Shaping a nanobody to fit a YdhG-like protein

The surface this nanobody covered was mostly helix, with loops and a little strand around it. It belonged to a YdhG-like domain-containing protein from Opitutae, and it combined a hydrophobic patch of alanines and leucines with acidic and basic side chains nearby. Every complex described here was computed, and every binding outcome was a prediction from those models, not a measurement.

Target sequence: MKTRASLDPAAAFPDPKQKPTDVDLKAVLGVAFAPLDRVLADLQDACPRATSDWQYSNQAGWYRLALLKKRRLFYLVPQRGAFRLSLILGAKAIAALQQGSHARAIATLLKTAKRYPEGTAFSFDRDSCDPVLIEALLAAKLAH

Starting nanobody: EVQLVESGGGLVQAGGSLRLSCVASGITVGDAVLAWYRQPPGNERDWVATIFGRITLYADSVKGRFTVSRDNAKNTLYLQMNSLEPEDTATYYCWDTVNDIWGQGTLVTVSS

Structure prediction before any mutation:
């Protein structure tokens, strides 16, 4: 039997009874908010019909799931003074990115990417969060 | 209801150029995720290009020769095809990836 994941001590919003607000998110992230906000603003401009909502995980606490219609775009897991933003891409999407001007960046991301049956997870933090690269990942994800 | 209508296909000699159009209704091209695919005779559909936000992506086989763009005022997606080769012969489709809607396609034939 696989053990169930325990709550990450770094989880920003561990209490399932206290759904966070956008003000709570900004406060918890502190200096990490600006790089995240830049990415989210660019994605909102590129995809104004995208939506997001809070979800709860026994491991991550409250996190944001971004959607475009029924398509999952990315997962945002807030942590104290930090965040993890993750996208899951299938093999065809990854192959498309390896053919293009983003090939070097993708090779770097693949070094730390985690593989699942449903795809490969690419993760970003406040230091690696690049709106152009994330938009490229989404473009490939949605086209394949 | 989303509709995509491709046009601009035809017969062209190798080395020539052609511009395909995909006129959209029921969506706004400027905030959509759109792709060009092509189906060579007797083969499966192959990805050609994608446009999303400020990002364009191209298959290696067309890179440097094809350019995807859009005109938001006309709600139209374009594929400019230069330096055409006989291997580019295919029916070209535009695809709204989010709504999973395909156009009916436009045939491009490149003669040697």
């Amino acid at each position: 039997m696989k053990t169930r994941a325990s709550l990450d001590p770094a989880a920003a919003f561990p209490d399932p009874k206290q759904k966070p607000t956008d003000v709570d998110l900004k406060a918890v992230l502190g200096v990490a908010f600006a790089p995240l906000d830049r990415v989210l603003a660019d994605l909102q401009d590129a995809c104004p019909r995208a939506t997001s909502d809070w979800q709860y995980s026994n491991q991550a606490g409250w996190y944001r799931l971004a959607l475009l219609k029924k398509r999952r775009l990315f997962y945002l897991v807030p942590q104290r003074g930090a965040f993890r933003l993750s996208l899951i891409l299938g093999a065809k999407a990854i192959a498309a990115l390896q053919q293009g001007s983003h090939a070097r960046a993708i090779a770097t991301l693949l070094k730390t990417a985690k593989r699942y049956p449903e795809g490969t997870a690419f993760s970003f933090d406040r230091d690696s969060c690049d709106p152009v690269l994330i938009e490229a990942l989404l473009a490939a994800k949605l086209a394949h | 209801e989303v509709q995509l209508v491709e046009s601009g296909g035809g017969l062209v000699q190798a080395g020539g150029s052609l511009r395909l159009s995909c006129v959209a209704s029921g969506i706004t091209v400027g905030d959509a995720v759109l792709a060009w695919y092509r189906q060579p005779p007797g083969n499966e559909r192959d990805w050609v290009a994608t446009i999303f936000g400020r990002i364009t992506l191209y298959a290696d086989s067309v890179k440097g020769r094809f350019t995807v763009s859009r005109d938001n005022a006309k709600n139209t997606l374009y594929l400019q095809m230069n330096s055409l080769e006989p291997e580019d012969t295919a029916t070209y489709y535009c695809w709204d990836t989010v709504n999973d809607i395909w156009g009916q396609g436009t045939l491009v034939t490149v003669s040697s």

Residues are numbered sequentially along each chain, not by an antibody scheme. A script chose the edits, making each mutant from the working design, the best nanobody up to that point.

Carrying Ile55Ser, the nanobody was predicted to bind better than the starting design. Ile55, in the second binding loop (CDR2), had rested against the target's Glu135, Ala136 and Ala139. Serine traded that packing for a hydrogen bond to Glu135, whose carboxylate probably suited a hydroxyl better than a hydrocarbon. This mutant became the working design.

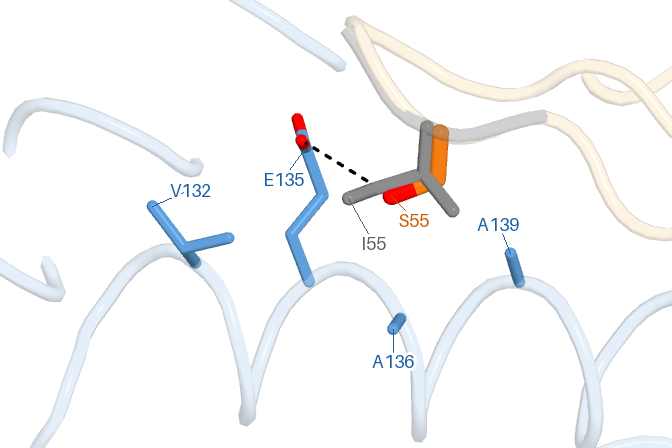
Ile55Ser, with the old side chain in gray, the new one in orange, and target residues including Glu135, Ala136 and Ala139 in blue. Dashes in these pictures mark polar contacts in a single prediction; the text follows the consensus of the predictions, so the two can differ.

Introducing Phe52Asn + Ser55Tyr sharply lowered predicted binding. Phe52, also in CDR2, had covered the target's Ala46, Cys47, Glu135, Leu138, Ala139 and Leu142. Asparagine is a poor match for that largely nonpolar surface, and tyrosine put bulk where serine had made its hydrogen bond. The mutant could not be placed reliably on the target, and either edit might have been responsible.

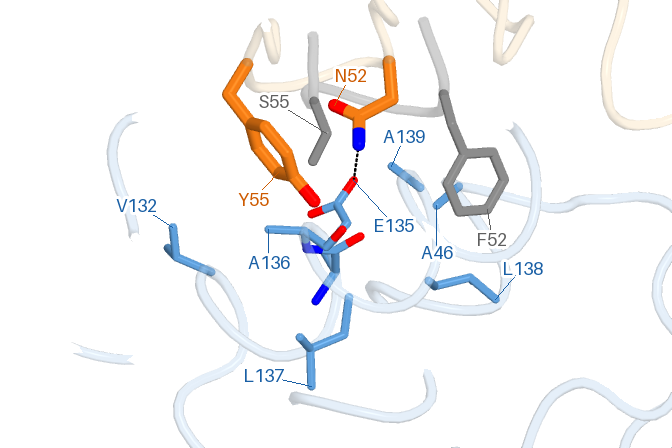
Phe52Asn + Ser55Tyr near the target's Ala46, Glu135, Leu138 and Ala139.

With Thr97Val, modelled binding suffered badly. Thr97, in CDR3, had touched the target's Leu142 and hydrogen-bonded to its backbone. Valine has nearly the same shape but no hydroxyl, so the missing bond was the likely cause, although no convincing complex emerged to confirm it.

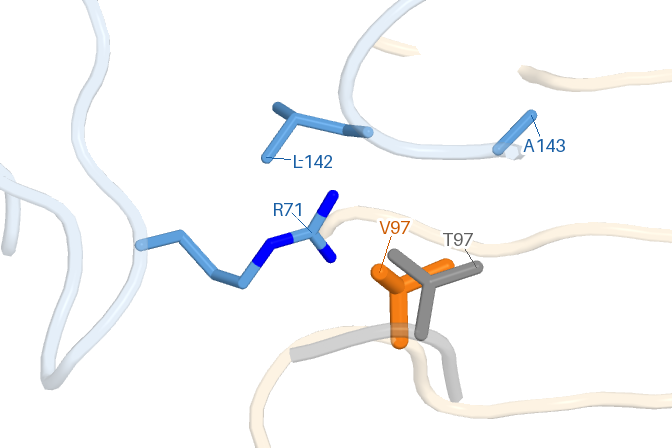
Thr97Val beside the target's Arg71, Leu142 and Ala143.

Val33Ser + Phe52Ser was a large predicted loss. Val33, in CDR1, had joined Phe52 against the target's Leu142. Two small polar residues presumably left that hydrophobic area poorly covered, but the binding orientation became uncertain and their effects could not be separated.

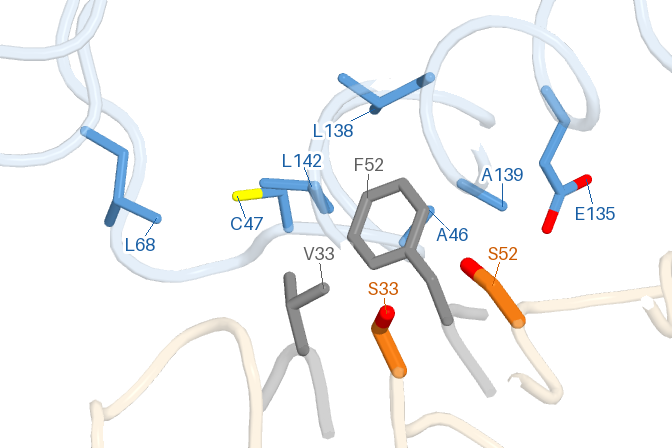
Val33Ser + Phe52Ser with the target's Ala46, Cys47, Leu138 and Leu142.

Carrying Gly53Tyr, the nanobody was expected to bind better than the working design. Gly53, in CDR2, had only grazed the target's Ala46 and Glu135. Tyrosine lay against both and reached Asp45, while the binder's Ser55 gained packing against Glu135. The ring apparently used surface that glycine had left open, and the edit was kept.

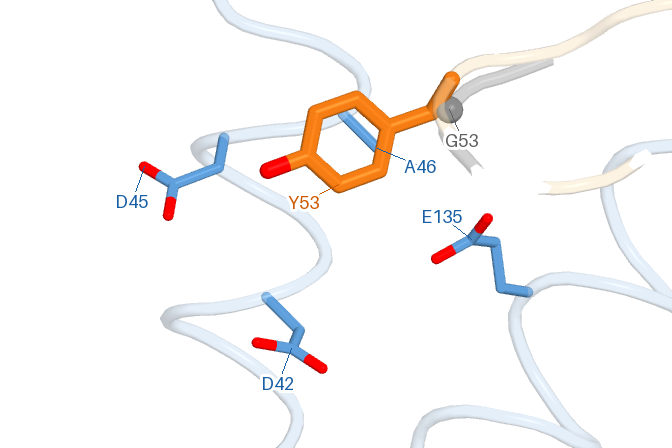
Gly53Tyr among the target's Asp42, Asp45, Ala46 and Glu135.

Introducing Val33Ile + Arg54Trp greatly weakened computed binding. Arg54, in CDR2, had formed salt bridges with the target's Asp42 and Glu135, plus a hydrogen bond from its own backbone to Glu135. Tryptophan removed the charge, while isoleucine enlarged the side chain facing the target's Leu142. Either could have hurt, and the model was too uncertain to show new contacts.

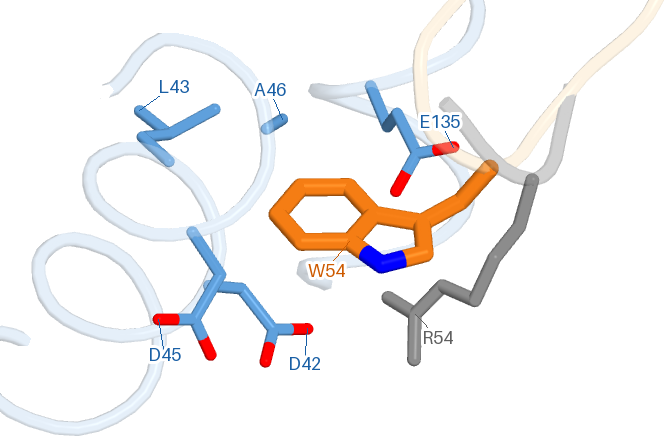
Arg54Trp laid onto the earlier design's pose, near the target's Asp42 and Glu135.

With Arg54Tyr, predicted binding fell steeply, and the nanobody had no dependable position on the target. This time the arginine was the only residue replaced. A neutral ring cannot form salt bridges with the target's Asp42 and Glu135, which suggested that the positive charge mattered.

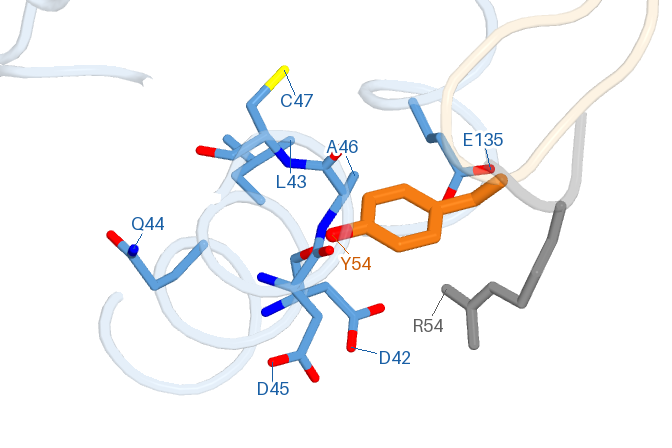
Arg54Tyr laid onto the earlier design's pose, with the target's Asp42, Asp45, Ala46 and Glu135.

Val98Ala was roughly neutral for predicted binding. Val98, in CDR3, had touched the target's Leu68 and Lys69, and the shorter alanine reached only Leu68. Elsewhere, the binder's Trp47 picked up the target's Ala143 and its Thr97 gained a hydrogen bond to the target's Arg71, while its Ser55 lost packing against Glu135. These shifts may have cancelled out. The working design kept valine.

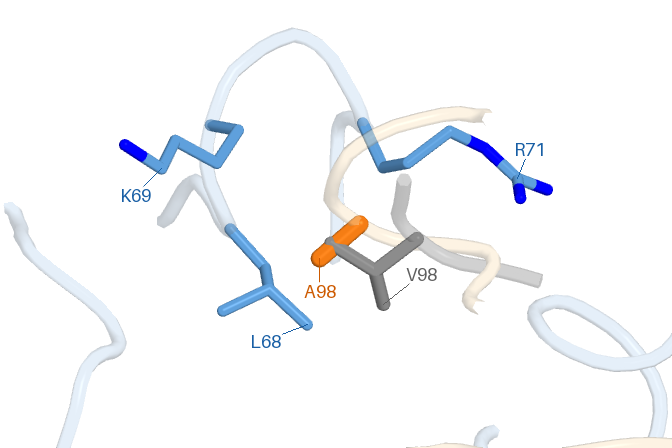
Val98Ala next to the target's Leu68, Lys69 and Arg71.

Carrying Val33Leu, the nanobody was predicted to bind far less well. Leucine retained valine's contact with the target's Leu142 and added one with Leu68, so the contacts did not explain the drop. The longer side chain may have fitted only with strain.

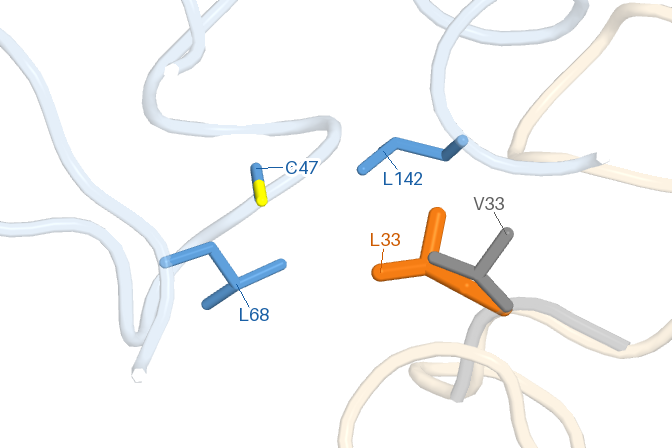
Val33Leu with the target's Cys47, Leu68 and Leu142.

Introducing Tyr58Pro cut modelled binding severely. Tyr58, in CDR2, had merely brushed the target's Gln99, and proline made no lasting contact. Its neighbours changed too: Leu57 left the target's Ala139, and Asp60 lost its backbone hydrogen bond to the target's Gln99. Proline restricts the backbone and lacks an amide hydrogen, so it probably distorted this stretch of the nanobody.

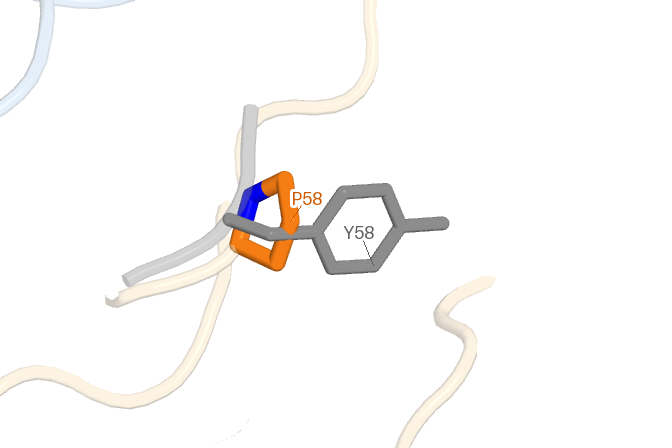
Tyr58Pro, with no target residue close enough to be drawn.

With Arg54Met, computed binding suffered heavily, and no trustworthy complex was found. Methionine is long and flexible like arginine but uncharged. Reach alone seemed insufficient opposite the target's acidic Asp42 and Glu135.

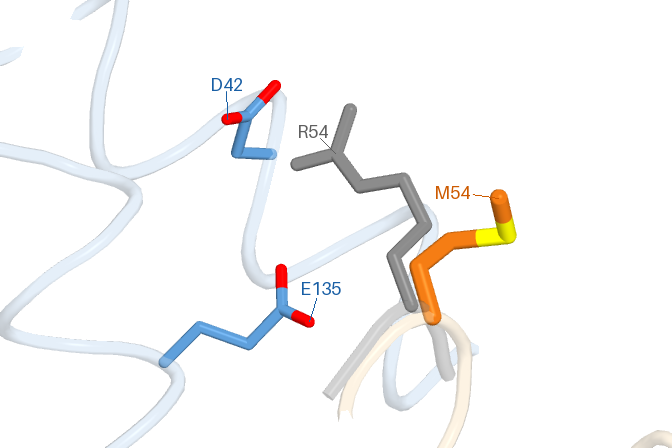
Arg54Met laid onto the earlier design's pose, beside the target's Asp42 and Glu135.

Arg54Ser + Thr97Leu was a major loss for predicted binding, leaving the nanobody's placement unresolved. The pair removed both the charge that had engaged the target's Asp42 and Glu135 and the hydroxyl that had bonded to its Leu142 backbone. Each position had already been sensitive to a single edit, so both plausibly contributed.

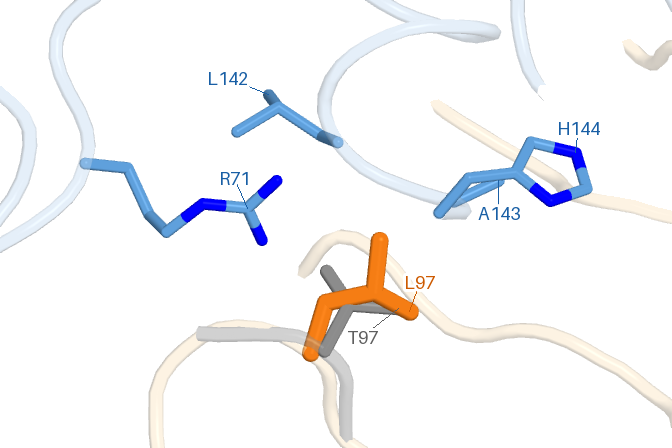
Thr97Leu laid onto the earlier design's pose, near the target's Arg71, Leu142, Ala143 and His144.

Carrying Tyr53Arg + Arg54Trp, the nanobody was expected to bind much more weakly. Arg53 gave up tyrosine's packing against the target's Asp45 and Ala46 but formed salt bridges with Asp42, Asp45 and Glu135, while Trp54 simply leaned on Glu135. The binder's Val33, Ser55 and Trp95 gained contacts with target alanines, yet its Phe52 came away from the target's Cys47, Leu138 and Leu142. Salt bridges from the neighbouring position apparently could not make up for the disturbed hydrophobic packing.

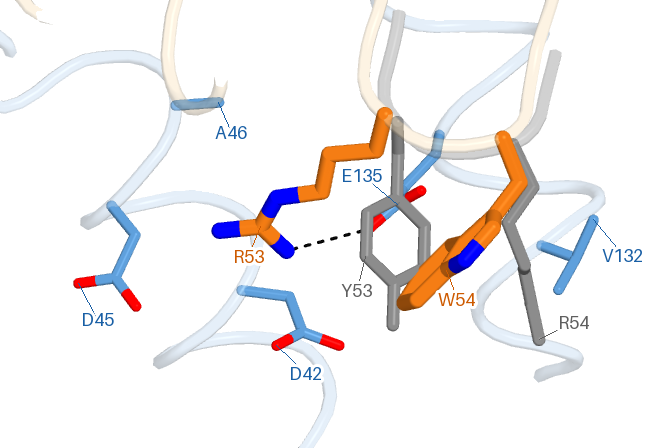
Tyr53Arg + Arg54Trp, with the old binder laid onto the new pose, near the target's Asp42, Asp45 and Glu135.

Introducing Phe52Asp drastically lowered predicted binding and left no clear bound arrangement. Aspartate removed the ring that had covered the target's Leu138, Ala139 and Leu142, and would have put a negative charge near its Glu135. Lost packing and repulsion were both reasonable explanations.

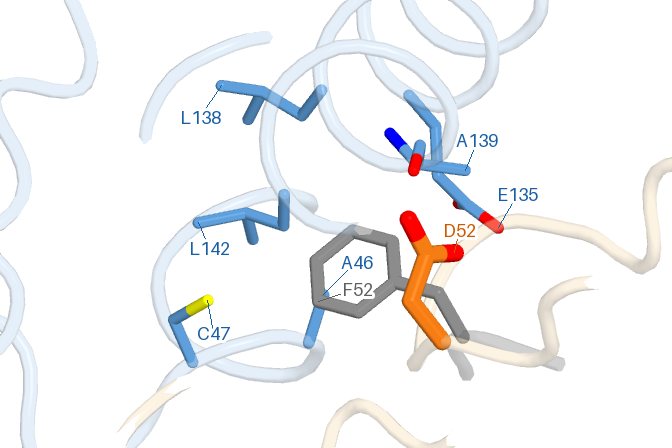
Phe52Asp laid onto the earlier design's pose, with the target's Ala46, Glu135, Leu138 and Leu142.

With Val33Lys, modelled binding dropped a long way, and the complex was again poorly defined. Valine had offered the target's Leu142 a compact nonpolar partner. Lysine was probably too long for the space and costly to bury with its charge.

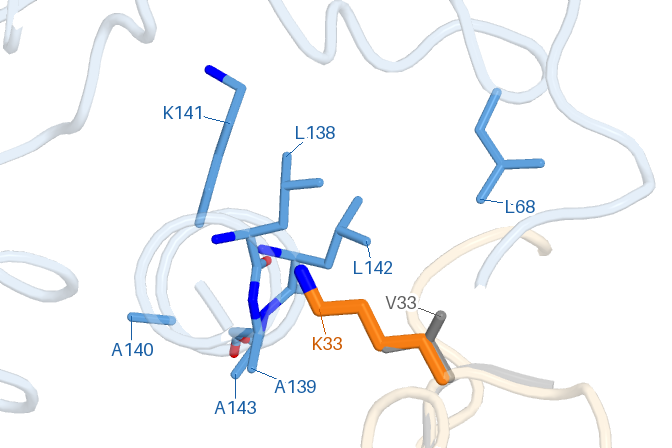
Val33Lys laid onto the earlier design's pose, near the target's Leu68, Ala139 and Leu142.

Gly30Lys + Asn99Asp was a gain for predicted binding. In CDR3, Asn99 had hydrogen-bonded to the target's Lys69, and the similarly sized aspartate formed salt bridges with both Lys69 and Arg49. Position 30, in CDR1, made no consistent target contact as glycine or lysine. The new charge pairing was the more visible explanation, but neither edit was tried alone. Both entered the working design.

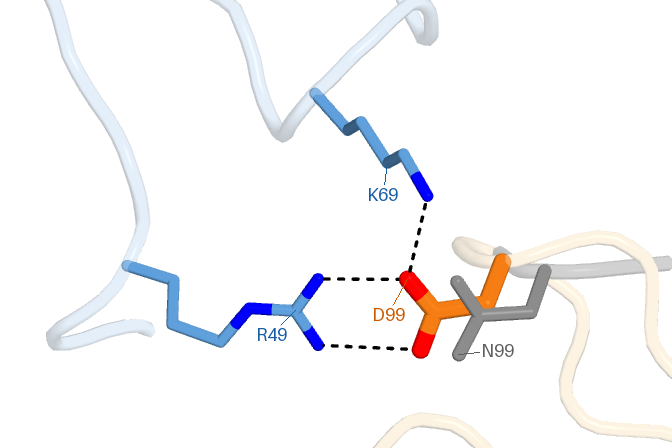
Asn99Asp beside the target's Arg49 and Lys69.

The best design overall carried Gly30Lys + Gly53Tyr + Ile55Ser + Asn99Asp. It was predicted to bind far better than the starting nanobody, with a confidently modelled interface.

Final nanobody: EVQLVESGGGLVQAGGSLRLSCVASGITVKDAVLAWYRQPPGNERDWVATIFYRSTLYADSVKGRFTVSRDNAKNTLYLQMNSLEPEDTATYYCWDTVDDIWGQGTLVTVSS

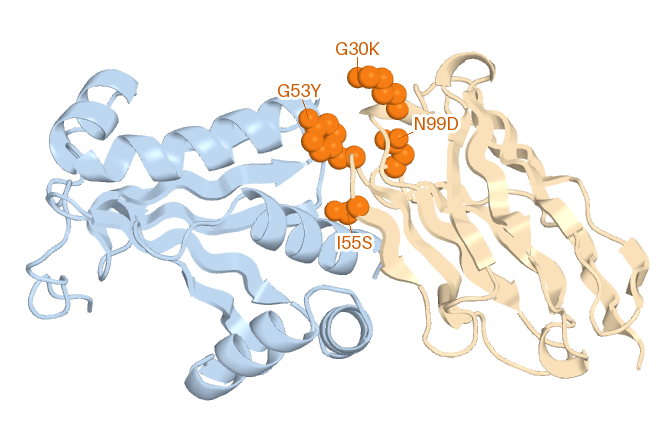
The whole final complex, with the target in pale blue, the binder in pale orange and side chains that differ from the start as orange spheres.

The predictions favored a binder that covered the target's hydrophobic patch and matched the charges around it. For the patch, that meant an aromatic Phe52 and a compact Val33, with the hydroxyl of Thr97 bonding to the backbone of the target's Leu142. On the acidic side, it meant a positive Arg54 against the target's Asp42 and Glu135, flanked by a tyrosine ring at 53 and a small hydrogen-bonding serine at 55. On the basic side, a negative Asp99 appeared to suit the target's Arg49 and Lys69, though it was only seen together with the binder's Lys30. Binder position 98 accepted either valine or alanine.

The predictions argued against uncharged replacements for Arg54, small polar or acidic residues at 52, longer side chains at 33, nonpolar residues at 97 and proline at 58. They favored adding packing and complementary polar groups around the existing anchors while leaving those anchors in place.